# Mutating a minibinder against a putative quinol monooxygenase

The target was a putative quinol monooxygenase from *Terribacillus saccharophilus*.

Target sequence: MITILATLSAKEGKQDQLRKVLTNVVAPSRSEEGCMLYAVHESGERDGTFVFFEKWIDDAAFQTHLETEHYKAYRELSAPYLASREVKRLYDISDS

Starting binder: SNNKMSFSELRDYFESAGPKNYTSKAGIEFYFNVLKSFYEDDIEGVDFDGLSEEEKKEYIELKAFAEKILKKLEEELKKFQ

Structure prediction before any mutation:
């Protein structure tokens, strides 16, 4: 299982535009066969920070996600509003 | 605080979707839903009477263009039923 934490920061004054793009990528991503969890959160400080938390059954499923039309469109349509984007691959150490 | 998109930025945003060859229902739905959100908030939400005469001309053209793009996406989506 692959766990992804993606942290996106909006350009100053562009958080509303970014939010519109990010919220709309959730449903098509959740419909992908290898998607175990897909959620986007906004920082409680409302400072234009958004966090995706994702779980994919394996690396092949995650690579397939990166090749989908809706993922590529999300990257294109969000780019004008982004100040930064950082992606981390995480491993669950709770029960192993 | 809240920086609304200019009409030029909105036109560019809608134009980016217009000429694409869509290959999936999910892709078309994503583009449609995002553009529909911008249409509702940033085009239909504009106070038309508060615009200059030049801005009114730009708005009318933008609104018609955005509606054409949204209609095209709806038509493309029907092809995947």
């Amino acid at each position: 299982m692959i766990t992804i934490l993606a942290t996106l920061s909006a350009k100053e004054g562009k958080q509303d535009q970014l939010r519109k793009v990010l919220t709309n990528v959730v449903a098509p991503s959740r419909s992908e066969e290898g998607c175990m969890l897909y959620a986007v959160h906004e920082s409680g400080e409302r400072d234009g920070t958004f966090v995706f938390f994702e779980k994919w059954i394996d690396d092949a499923a995650f690579q397939t996600h990166l090749e989908t039309e809706h993922y590529k469109a999300y990257r294109e349509l969000s780019a004008p509003y982004l100040a930064s984007r950082e992606v981390k691959r995480l491993y669950d150490i709770s029960d192993s | 605080s809240n920086n609304k998109m200019s009409f030029s930025e909105l036109r560019d945003y809608f134009e980016s979707a217009g000429p694409k060859n869509y290959t999936s229902k999910a892709g078309i739905e994503f583009y449609f839903n995002v553009l529909k959100s911008f249409y509702e908030d940033d085009i239909e939400g504009v106070d038309f009477d508060g615009l200059s005469e030049e801005e009114k001309k730009e708005y009318i053209e933008l609104k018609a263009f955005a509606e054409k793009i949204l209609k095209k996406l709806e038509e493309e989506l029907k092809k995947f039923q």

All structures were modeled, so every effect on binding is a prediction rather than a measurement.

## 1. Tyr31→Leu and Glu54→Lys

Tyr31, in binder helix 2, lay against target Ala73 and Leu77 and hydrogen-bonded to Glu76; Glu54, in helix 3, had no lasting target contact. With both mutations made, predicted binding went up, and this variant became the running best.

Leu31 only grazed target Leu77, and Lys54 stayed uninvolved. However, binder Glu9 gained a salt bridge to target Lys14, Tyr22 met target Ala73, and Thr23 added a hydrogen bond to target Glu69. Removing the ring may have let the binder settle differently, though neither mutation was tested alone.

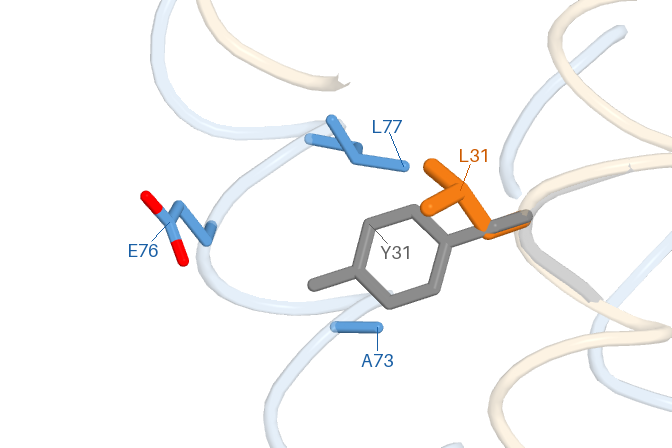
Tyr31→Leu beside target Ala73, Glu76 and Leu77, with the old side chain gray, the new one orange and target residues blue. Only one of the repeated predictions is pictured each time, with dashes for its possible hydrogen bonds; the discussion ignores those that don't recur across predictions.

## 2. Tyr13→Leu

Tyr13, in binder helix 1, rested on target Leu77 and Tyr81 and hydrogen-bonded to the Leu77 backbone. In this binder, leucine boosted predicted binding and joined the running best.

Leu13 merely brushed the same residues. The contacts do not explain the gain, but the hydrogen bond was evidently dispensable.

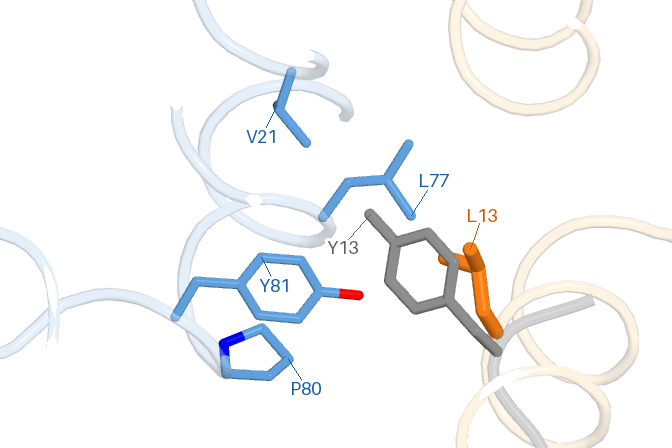
Tyr13→Leu near target Val21, Leu77, Pro80 and Tyr81.

## 3. Ser24→Phe

Ser24, in the loop before binder helix 2, held target Glu69 through backbone and side-chain hydrogen bonds. The prediction was that phenylalanine greatly weakened binding, and it was discarded.

The variant could not be placed reliably on the target. Phenylalanine has no hydroxyl to offer a carboxylate, and its bulk probably crowded the loop.

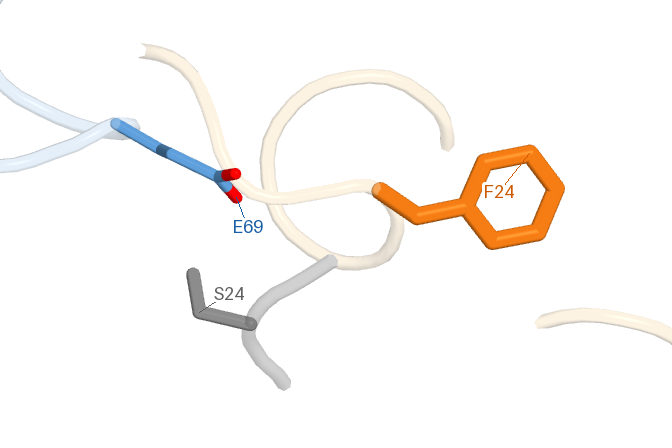
Ser24→Phe at target Glu69, with the variant superimposed on the earlier design's pose.

## 4. Phe30→Thr

Phe30, in binder helix 2, covered target Asn24, Val25, His70, Ala73 and Tyr74. When threonine replaced it, predicted binding stayed about level, and the running best stood.

Thr30 reached only His70. Meanwhile, binder Lys20 and Leu31 settled against target Glu76 and Leu77, respectively, and binder Tyr22 hydrogen-bonded to the target Ala73 backbone, perhaps compensating for the ring.

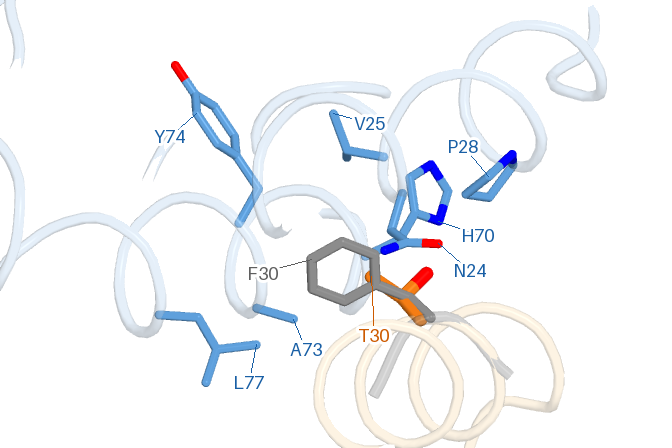
Phe30→Thr among target Asn24, Val25, His70, Ala73 and Tyr74.

## 5. Thr23→Asn and Phe30→Ile

Binder loop residue Thr23 hydrogen-bonded to target Glu69 through backbone and side chain, while Phe30 spanned the target helices carrying Val25 and Tyr74. Together, the mutations sharply reduced predicted binding and were dropped.

Ile30 preserved the ring's contacts, and binder Ala26 met target His70, but Asn23 kept only the backbone bond. A poorer fit at Glu69 was a plausible cause, although isoleucine could have contributed.

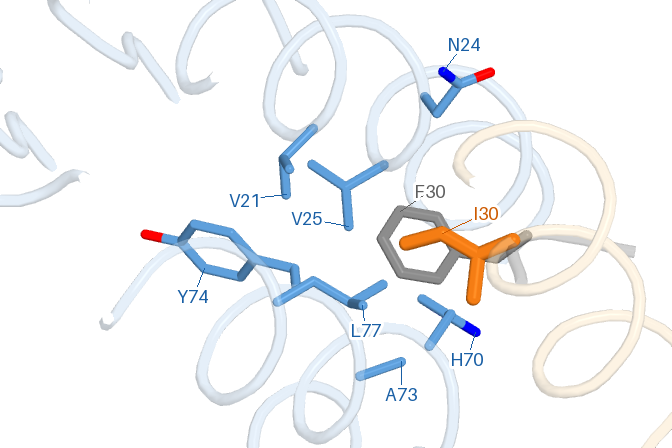
Phe30→Ile facing target Asn24, Val25, His70, Ala73 and Tyr74.

## 6. Ala26→Ile and Phe30→Gln

Ala26, in binder helix 2, lightly touched target Pro28 and His70, a turn away from the broad patch under Phe30. The pair was expected to weaken binding severely, leaving the running best unchanged.

Both new side chains leaned on Pro28 and His70, and the rest of the ring's contacts disappeared. Since threonine had shed those harmlessly, crowding by Ile26 or the cost of burying a polar amide seemed likelier causes.

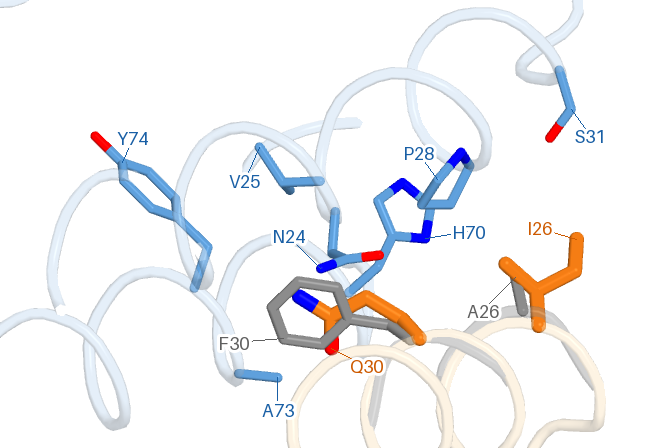
Ala26→Ile and Phe30→Gln near target Val25, Pro28, His70 and Tyr74.

## 7. Lys4→Ala and Leu13→Glu

Lys4, in the binder's N-terminal loop, skimmed target Gln17, as Leu13 did target Leu77 and Tyr81. With these mutations, predicted binding went down, and the variant was set aside.

Ala4 had no persistent contact, while Glu13 lay against Tyr81 and hydrogen-bonded to it. Stripping water from a carboxylate beside this largely nonpolar surface may have cost more than the bond returned, though the mutations were not separated.

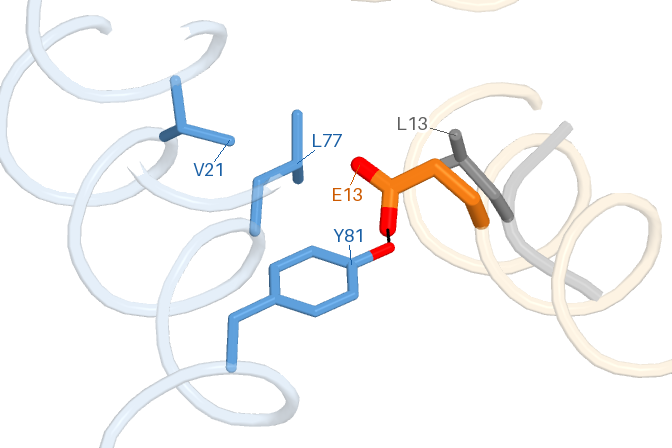
Leu13→Glu beside target Val21, Leu77 and Tyr81.

## 8. Asn2→Ser and Val34→Ala

Near the binder's N-terminus, Asn2 hydrogen-bonded to target Gln15; Val34, in helix 2, contacted target Val21, Asn24 and Leu77. In this binder, the pair scarcely altered predicted binding and was not retained.

Ser2 hydrogen-bonded to target Gln17 and the backbones of Gly13, Gln15 and Asp16, whereas Ala34 kept only Asn24. Binder Leu13 and Ala26 engaged target Leu77 and His70, respectively. These gains may have offset the lost packing.

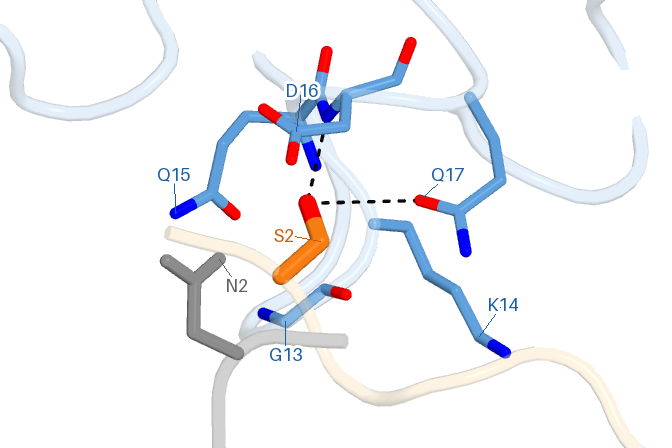
Asn2→Ser alongside target Gly13 through Gln17.

## 9. Ser24→His and Phe30→Leu

Binder Ser24 hydrogen-bonded to target Glu69, and Phe30 occupied the patch around target Val25 and Tyr74. Modeling suggested that the mutations greatly weakened binding, so neither was kept.

Leu30 retained the ring's partners. His24 lay against Glu69 and kept the backbone bond but lost the side-chain bond. Added packing by binder Asn3, Ala26 and Leu31 brought no rescue. As with Ser24→Phe, exchanging a small hydroxyl for a ring was the probable problem.

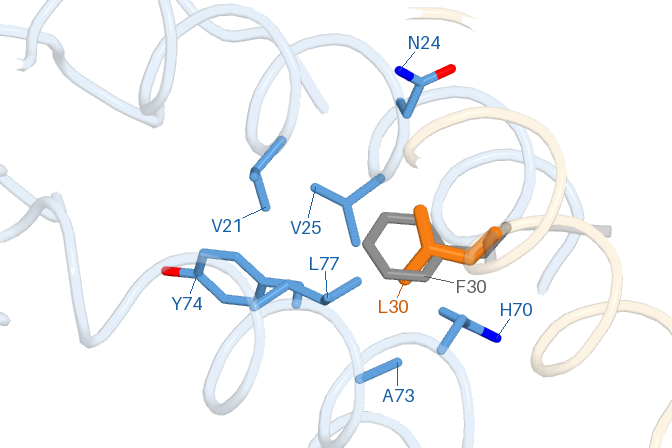
Phe30→Leu against target Asn24, Val25, His70, Ala73 and Tyr74.

## 10. Ala17→Met and Lys20→Tyr

Ala17, in binder helix 1, just reached target Leu77, and Lys20, in the following loop, formed a salt bridge with target Glu76. When both were replaced, predicted binding fell, and the running best stood.

Met17 found no stable partner, while Tyr20 rested on Glu76 and hydrogen-bonded to it. A neutral donor may have been a poor substitute for a positive charge, although methionine could share responsibility.

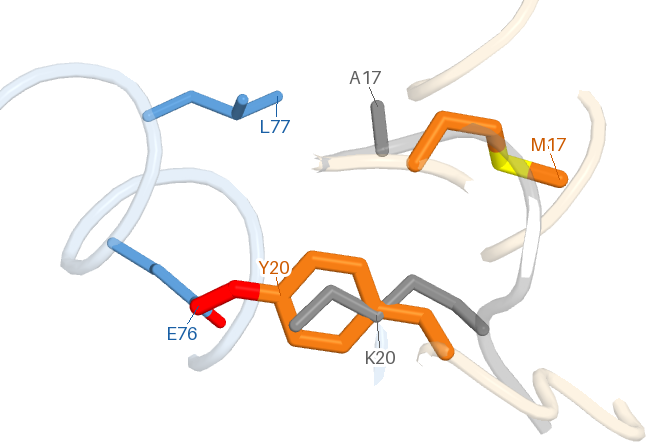
Ala17→Met and Lys20→Tyr near target Glu76 and Leu77.

## 11. Thr23→Ser and Leu62→Ala

Binder Thr23 hydrogen-bonded to target Glu69, whereas Leu62, in helix 3, had no regular target contact. These mutations did not appreciably alter predicted binding and were not carried forward.

Ser23 preserved the backbone and side-chain bonds, although binder Asp42 lost its salt bridge to target Lys20. Threonine's methyl group appeared unnecessary when the hydroxyl remained.

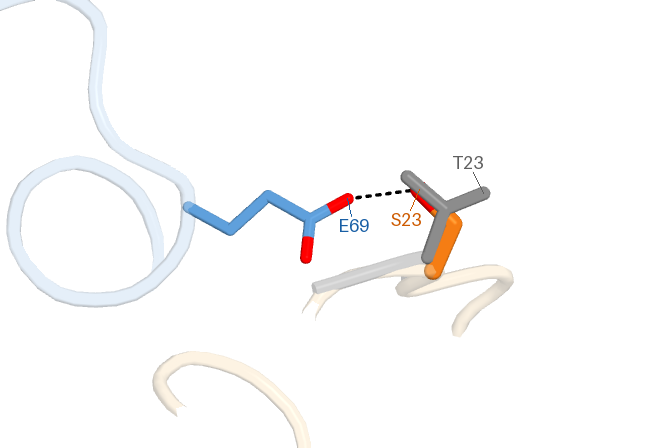
Thr23→Ser beside target Glu69.

## 12. Asn2→Tyr and Leu13→Asp

Binder Asn2 hydrogen-bonded to target Gln15, and Leu13 sat at the edge of target Leu77 and Tyr81. The expectation from modeling was much weaker binding, and the variant was discarded.

Tyr2 traded the hydrogen bond for contact with target Asp16. Asp13 pressed against Leu77 and Tyr81, hydrogen-bonding to the latter. Binder Asn3 and Leu31 gained packing, but Ser37 left target Lys20. An acid at position 13 again seemed unfavorable, though Tyr2 may have deepened the loss.

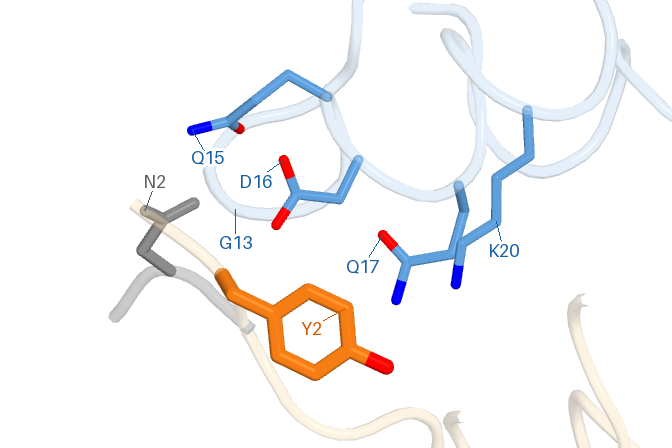
Asn2→Tyr near target Gly13, Gln15, Asp16 and Gln17.

## 13. Leu13→Met and Phe38→Leu

Binder Leu13 grazed target Leu77 and Tyr81, while Phe38, in helix 2, nestled among target Gln17, Lys20, Val21 and Tyr81. In this binder, the pair reduced predicted binding drastically and was dropped.

No dependable bound arrangement emerged. Leucine may have been unable to replace the broad aromatic face of Phe38, but an effect of Met13 could not be excluded.

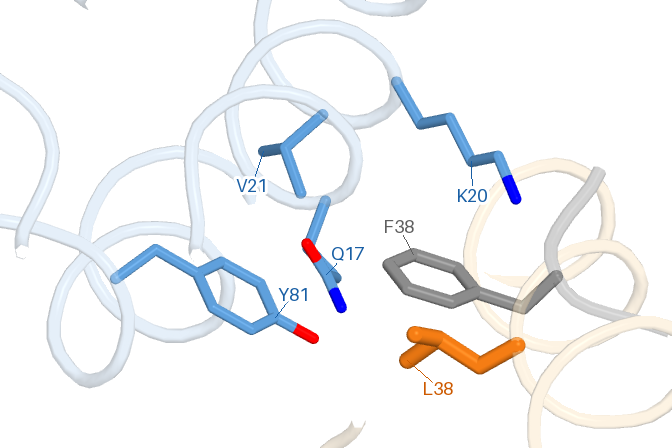
Phe38→Leu among target Gln17, Lys20, Val21 and Tyr81.

## 14. Phe30→Met

Binder Phe30 lay across target Asn24, Val25, His70, Ala73 and Tyr74. With methionine there, predicted binding stayed essentially put, and the running best kept phenylalanine.

Met30 reached the same residues, and binder Leu31 settled onto target Leu77. A flexible nonpolar chain apparently served as well as a ring.

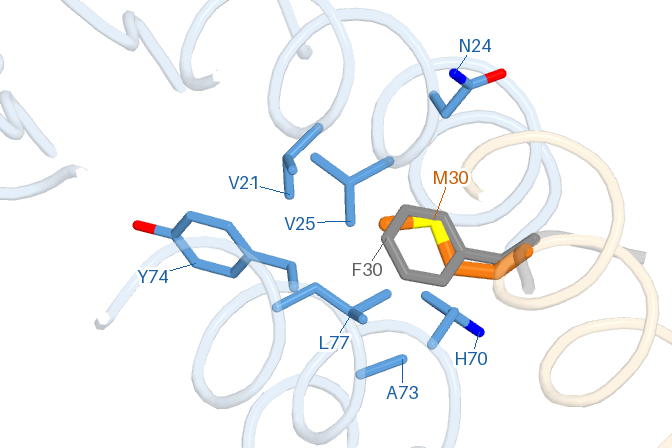
Phe30→Met across target Asn24, Val25, His70, Ala73 and Tyr74.

## 15. Lys4→Ala and Ala26→Gly

Binder Lys4 made glancing contact with target Gln17, as Ala26 did with target Pro28 and His70. Together, the mutations boosted predicted binding, and both entered the running best.

Their own contacts remained faint, but binder Asn2 gained hydrogen bonds to target Gln17 and the backbones of Gln15 and Asp16. Smaller side chains may have let the N-terminus seat better; neither mutation could be credited alone.

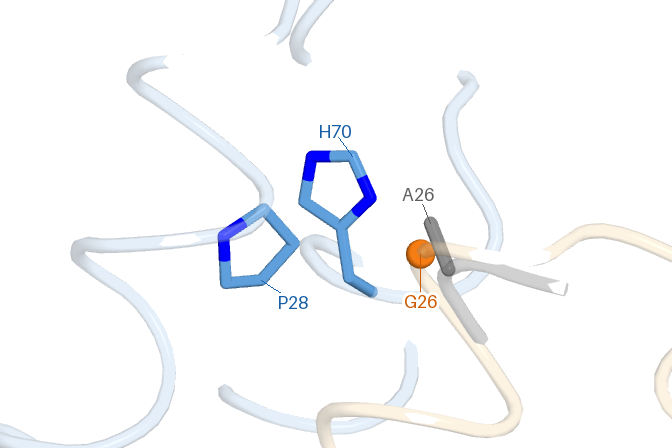
Ala26→Gly opposite target Pro28 and His70.

## 16. Leu13→Phe and Phe30→Tyr

Binder Leu13 still brushed target Leu77 and Tyr81, while the patch under Phe30 now included target Val21 and Leu77. The prediction was that the pair left binding roughly unchanged, so it was not adopted.

Phe13 engaged Leu77 and Tyr81 more fully; Tyr30 hydrogen-bonded to the Val21 backbone but left Leu77. Binder Thr23 lost its side-chain bond to target Glu69, and Phe38 lost target Tyr81. Gains and losses plausibly canceled.

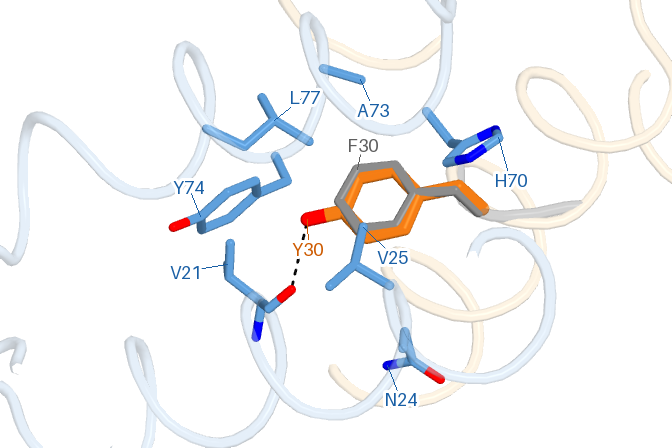
Phe30→Tyr near target Val21, Asn24, Val25, Tyr74 and Leu77.

## The overall best design

Variant 15 was the overall best, carrying Lys4→Ala, Tyr13→Leu, Ala26→Gly, Tyr31→Leu and Glu54→Lys. Its interface was modeled with confidence, and its predicted binding was far better than the starting binder's.

Final sequence: SNNAMSFSELRDLFESAGPKNYTSKGGIEFLFNVLKSFYEDDIEGVDFDGLSEKEKKEYIELKAFAEKILKKLEEELKKFQ

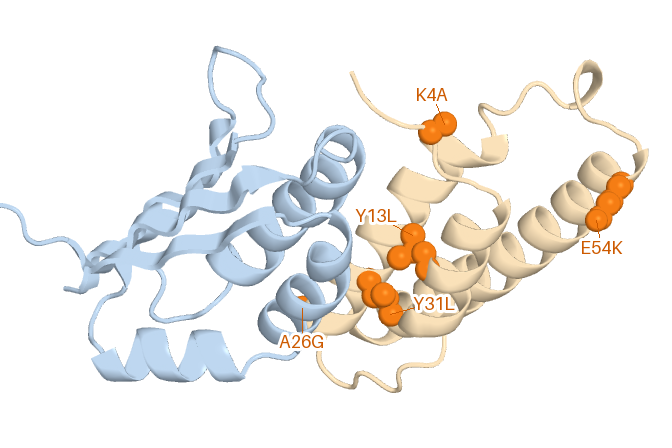
The final complex, with the target pale blue, the binder pale orange and side chains that differ from the start as orange spheres.

## What this target wants from a binder

The predictions favored small hydroxyl side chains at binder positions 23 and especially 24, where the loop held target Glu69. They also favored keeping binder Lys20 opposite target Glu76 and Phe38 against target Val21 and Tyr81, although both lessons came from paired mutations. Position 30 covered a broad patch yet tolerated methionine, threonine and, in a pair, tyrosine.

Polar contacts completed the modeled interface. Binder Asn2 and Asn3 hydrogen-bonded along target Gly13 to Gln17, while binder Glu9 paired with target Lys14, and Asp41 and Asp42 with target Lys20.

Predicted gains came with trimmed side chains: leucine at binder position 13 and, within pairs, leucine at 31, alanine at 4 and glycine at 26. The predictions argued most clearly against rings at 24 and, less certainly, against acids at 13, asparagine at 23 and bulk at 26.